The target is a bacterial lasso peptide biosynthesis B2 protein: MDNAMDAPTTPLPMTTKLRIAARVWLSFLRVVLRDPREPLPQFVARLGRVAPQRTERIAPIRLKGAVLRILRLGPWRPTCLANALVLYRLLHEQGDPAELVIGLPLAARDHQAHAWVELDGQDLGPFPGRQHSALARFS

The starting design is a helical minibinder of 69 residues: MVTEEDILWFLQYLADGRDPRRAFRRLLRRASPEERKRYREARRGARPEDLVAELLRLAREMAEELRAR

The site on the target combines helix residues such as L40, P41 and L81 with strands carrying I102, L104, P105, L135 and F138. This surface is largely hydrophobic, while loops supply the polar R34 and H111. All structures and binding effects here are computed estimates that only experiments could confirm. Each mutant is made from, and compared with, the best so far, called the working design.

The starting design has no reliably modelled position on the target, so its contacts are unknown. What does Q12->D, in the binder's first helix, do to it? The mutant is a poorer predicted binder. It has no settled position either, so contacts cannot explain why.

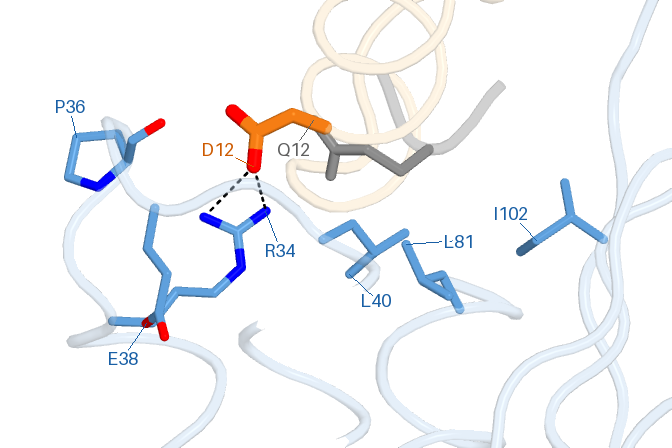
Q12->D, with the old side chain gray, the new one orange and target residues, including R34 and L40, blue. Only one of the repeated predictions is pictured each time, with dashes for its possible hydrogen bonds; the description keeps to bonds found in a majority of the models.

What about A15->P, further along that helix? Predicted affinity falls, and the placement stays uncertain. Proline lacks the backbone NH needed for helical hydrogen bonding, so it may disturb the fold.

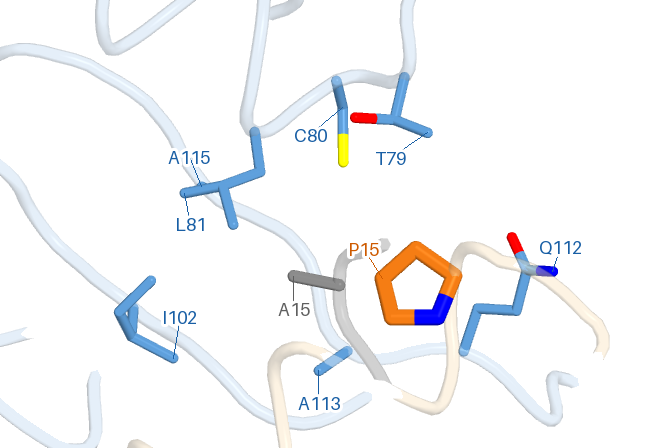
A15->P with target L81, I102 and A113.

How does L56->A, in the binder's fourth helix, fare? It scores below the working design. Losing hydrophobic surface could be the cost, though there is no dependable interface to inspect.

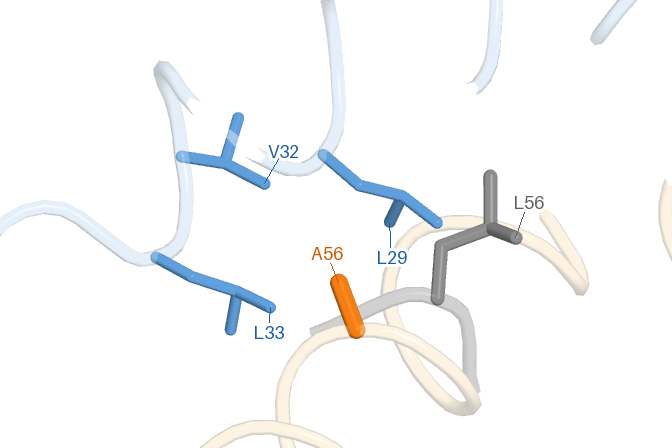
L56->A with target L29, V32 and L33, the old binder laid onto the new pose.

And if E49->I trades a charge in the same helix for a branched hydrocarbon? This mutant underperforms in silico. Its binding position remains unresolved, as does the reason.

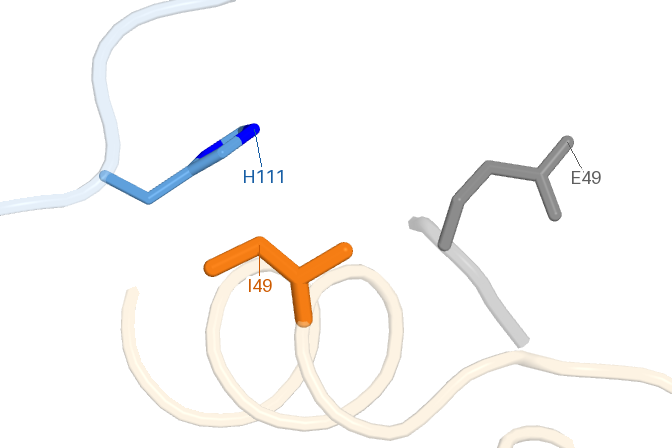
E49->I with target H111, the old binder laid onto the new pose.

What follows from I7->M, back in the first helix? Predicted affinity rises, and the mutant becomes the working design. The binder now has a defined position, yet M7 makes no consistent contact with the target. Flexible methionine may help indirectly, by changing how the binder's helices fit together.

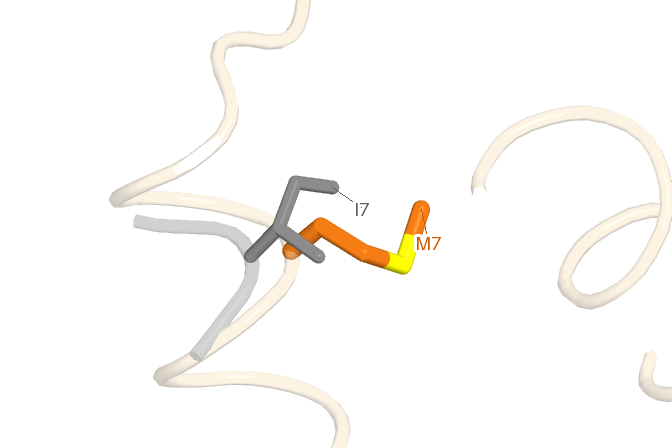
I7->M, with no target residue close enough to draw.

In the fourth helix, A63 and R67 both lie against target L135, and R67 hydrogen-bonds to the backbone of target A134. What happens with A63->S and R67->S together? Predicted affinity falls sharply, and the binder loses its defined position. Serine is probably too polar at 63, too short at 67, or both; the two effects cannot be separated.

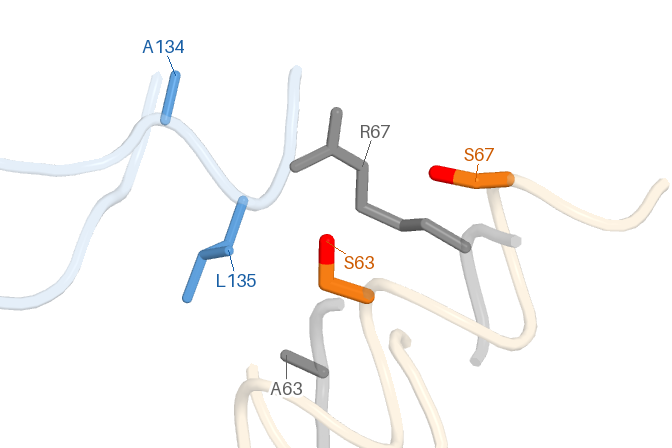
A63->S and R67->S with target A134 and L135, the mutant laid onto the earlier pose.

The binder's A53, also in the fourth helix, has no regular partner on the target. Does A53->G matter? The mutant outperforms the working design in silico and replaces it. G53 just grazes target A108 and H111. Glycine usually costs helix stability, but removing the methyl group may let the helix settle closer to this loop.

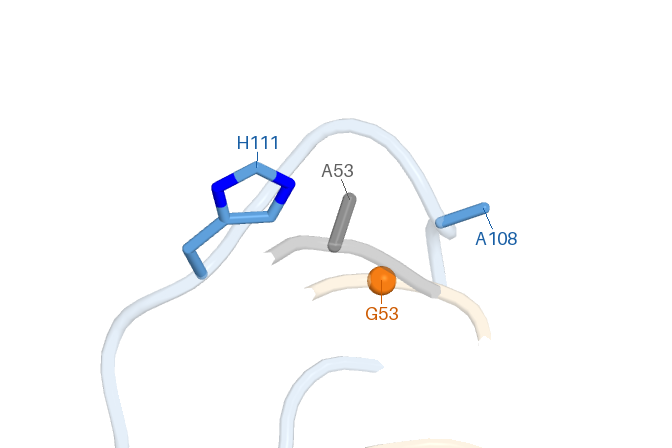
A53->G with target A108 and H111.

The binder's Q12 now rests against target L40 and hydrogen-bonds to its backbone. How does Q12->D fare in this setting? It scores far below the working design, with no reliable placement. Aspartate is shorter and its side chain cannot donate a hydrogen bond, so it may give up a contact this design needs.

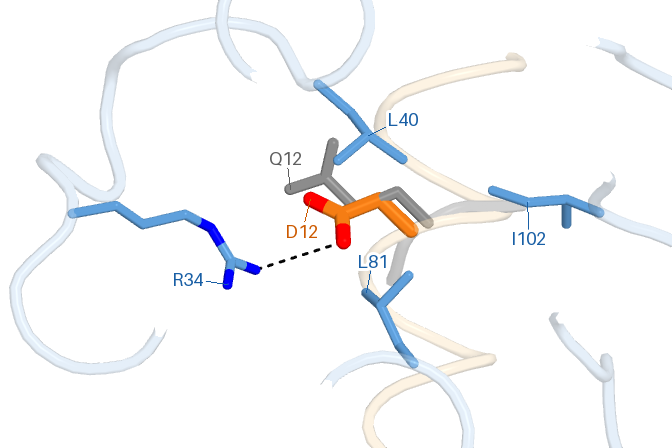
Q12->D with target R34, L40, L81 and I102.

From the fourth helix, R60 hydrogen-bonds to the backbone of target P105 and lies along S133 and L135. What does reversing its charge with R60->E do? The result is a much poorer predicted binder whose position is uncertain. Glutamate has neither arginine's reach nor its hydrogen-bond donors, which probably explains the loss.

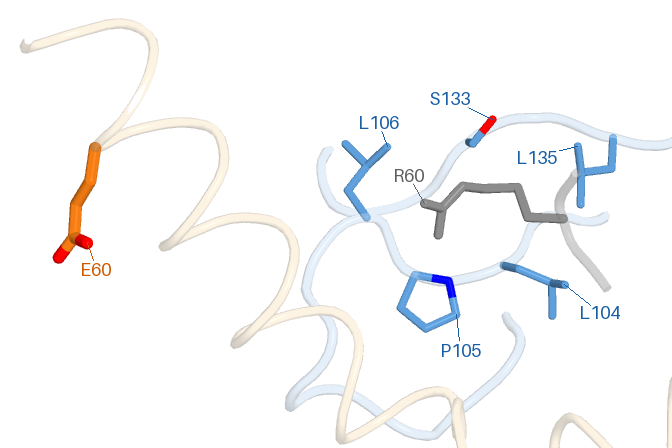
R60->E with target P105, S133 and L135, the mutant laid onto the earlier pose.

L11, in the first helix, nestles against target L104 and L135. How does that patch respond to L11->F? Predicted affinity drops steeply, and no clear binding arrangement survives. Both side chains are hydrophobic, so the likely trouble is shape, with a rigid ring crowding a space that suits leucine.

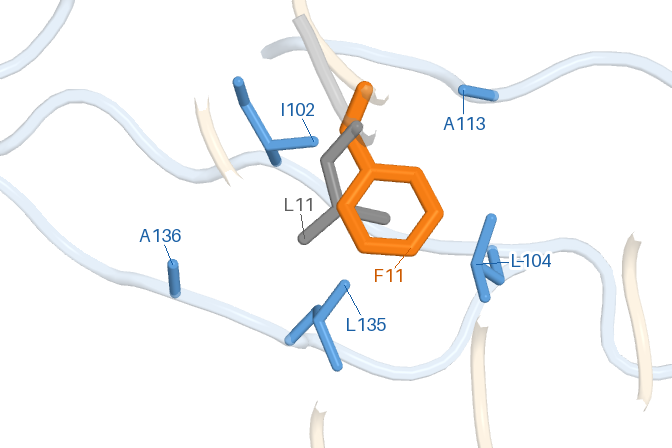
L11->F with target I102, L104 and L135.

L8, in the first helix, touches target F138, while V52, in the fourth, touches target H111. What comes of pairing L8->Y with V52->P? The mutant underperforms in silico. Y8 reaches target P41 and A136 as well as F138, and P52 keeps H111. The binder's W9 also gains target R37 and E38, and its L56 gains P105, but R67 loses its hydrogen bond to target A134. That loss, or strain from proline in a helix, may outweigh the added contacts, though neither edit can be blamed alone.

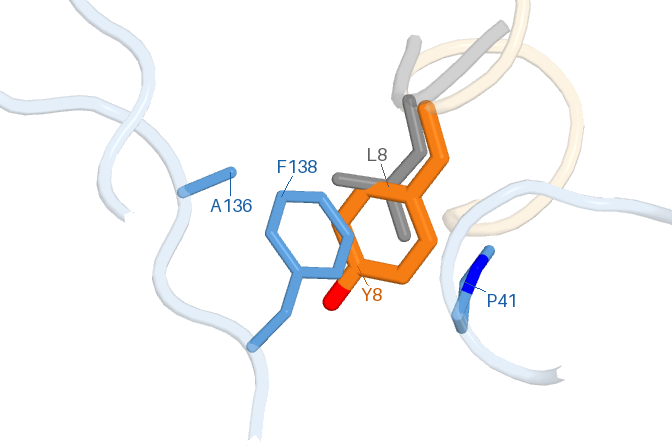
L8->Y with target P41, A136 and F138.

The binder's A63 and E64 both meet target L135. What if A63->I comes with E64->N? Predicted affinity falls. I63 still sits against L135, N64 only brushes it, and R67's bond to the target backbone again disappears. One possibility is that the bulkier isoleucine nudges the helix away, although asparagine could also contribute.

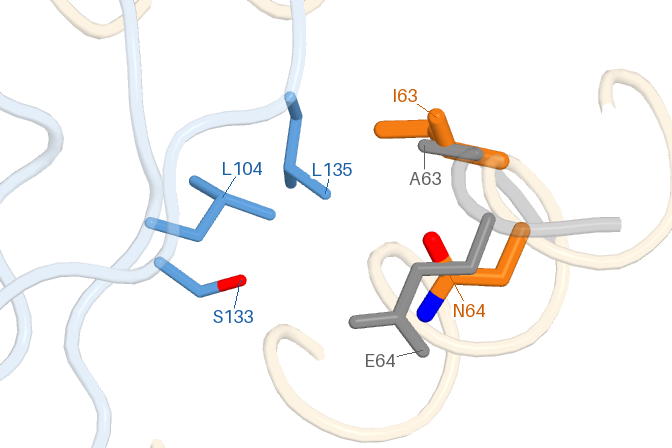
A63->I and E64->N with target L104, S133 and L135.

What does L8->I do on its own, where the binder's leucine touches target F138? It gives a better predicted binder and is carried forward. I8 keeps F138 and adds target P41. Branching nearer the backbone seems to let it meet both rings without extra bulk.

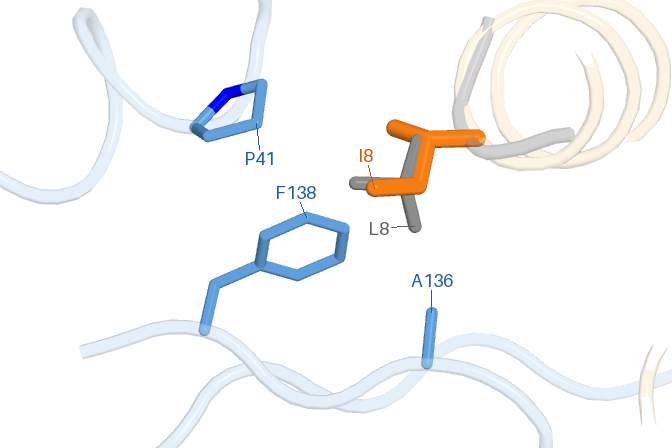
L8->I with target P41, A136 and F138.

With I8 in place, the binder's Q12 still leans on target L40. What does Q12->D do now? The mutant scores far below the working design and cannot be placed reliably. An added negative charge beside a hydrophobic residue may be costly when nothing else compensates.

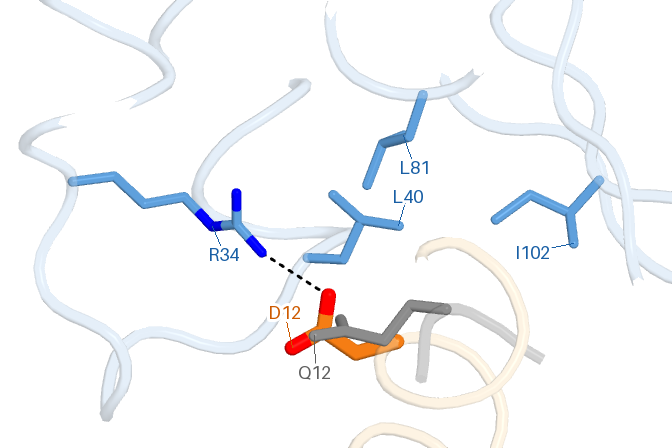
Q12->D with target R34, L40, L81 and I102.

Its neighbour Y13 makes no lasting contact with the target. What is the effect of Y13->K? Predicted affinity falls a long way, and the binder's position becomes uncertain. Interface contacts do not explain this; perhaps the tyrosine supports this design's own fold.

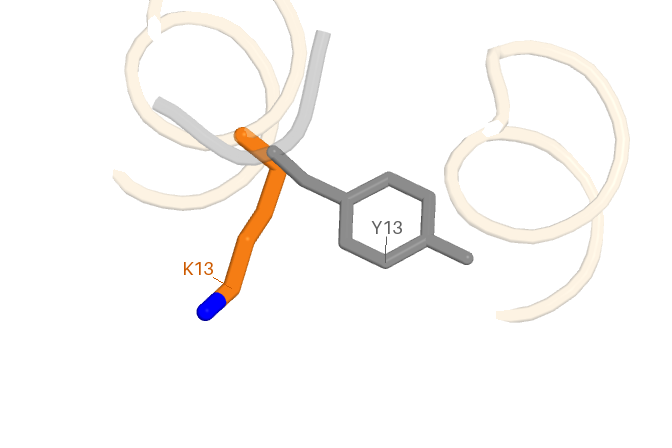
Y13->K, laid onto the earlier pose, with no target residue close enough to draw.

The binder's Q12 touches target L40, while its E64 now only skims target S133 and L135. How do Q12->D and E64->L fare together? The mutant scores above the working design and takes its place. D12 keeps L40 and forms a salt bridge with target R34, which the binder's D16 gives up. L64 settles against L135 as R67 loses that contact, and the binder's A15 gains target I102.

Only E64->L separates this mutant from the much poorer Q12->D made from the same working design, so leucine accounts for that difference. Covering L135 plausibly steadies the interface enough for aspartate to pair with R34. Whether D12 itself helps is unknown, because E64->L is not tested with Q12.

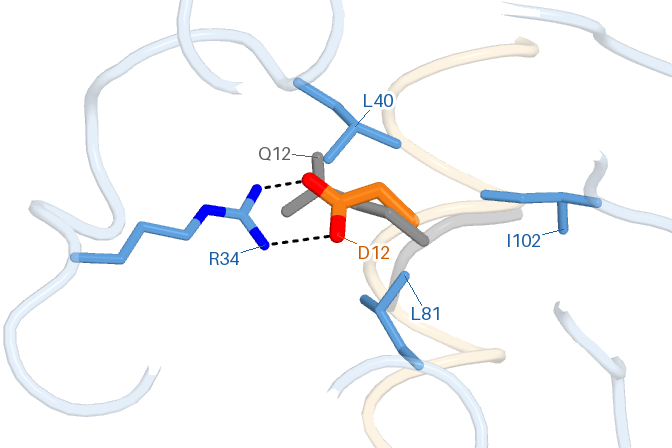
Q12->D with target R34, L40, L81 and I102.

The binder's Y13 still has no consistent target partner. What does Y13->K do in this setting? Predicted affinity is essentially unchanged, and the working design keeps tyrosine. K13 comes near the similarly positive target R34, while the binder's D16 gains contact with target L81. These effects may offset each other, or this interface may simply be more tolerant.

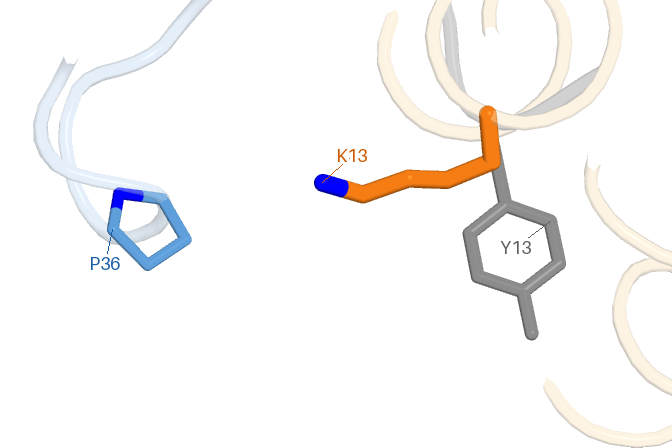
Y13->K with target P36.

The best design overall carries I7->M, L8->I, Q12->D, A53->G and E64->L. It is a far better predicted binder than the start, with a confidently modelled interface: MVTEEDMIWFLDYLADGRDPRRAFRRLLRRASPEERKRYREARRGARPEDLVGELLRLAREMALELRAR

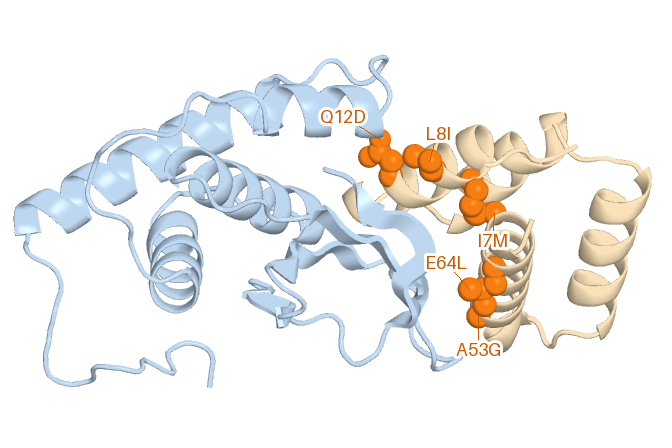
The final complex, with the target pale blue, the binder pale orange and side chains that differ from the start as orange spheres.

So what does this target want? The predictions favor two binder helices laying closely fitted hydrophobic side chains across the site. In the first helix, that means isoleucine at 8 against target P41 and F138, leucine at 11 against I102, L104 and L135, and alanine at 15 against L81 and I102. In the fourth, V52 and L56 meet target H111, with L56 also reaching P105, while A63 and L64 cover L135. Methionine at 7 and glycine at 53 appear to help the fit indirectly.

For polar contacts, the predictions favor arginines at binder positions 60 and 67, long enough to donate hydrogen bonds to the target backbone at P105 and A134. Aspartate at 12 can pair with target R34, but is favored here only alongside L64. They disfavor an aromatic ring at 11, an acid at 60, alanine at 56, isoleucine at 49 and serines at 63 and 67 together, and both mutants with a new proline in a helix also score lower. Because the same edit can fare differently as the design changes, each preference is safest in the setting where it is seen.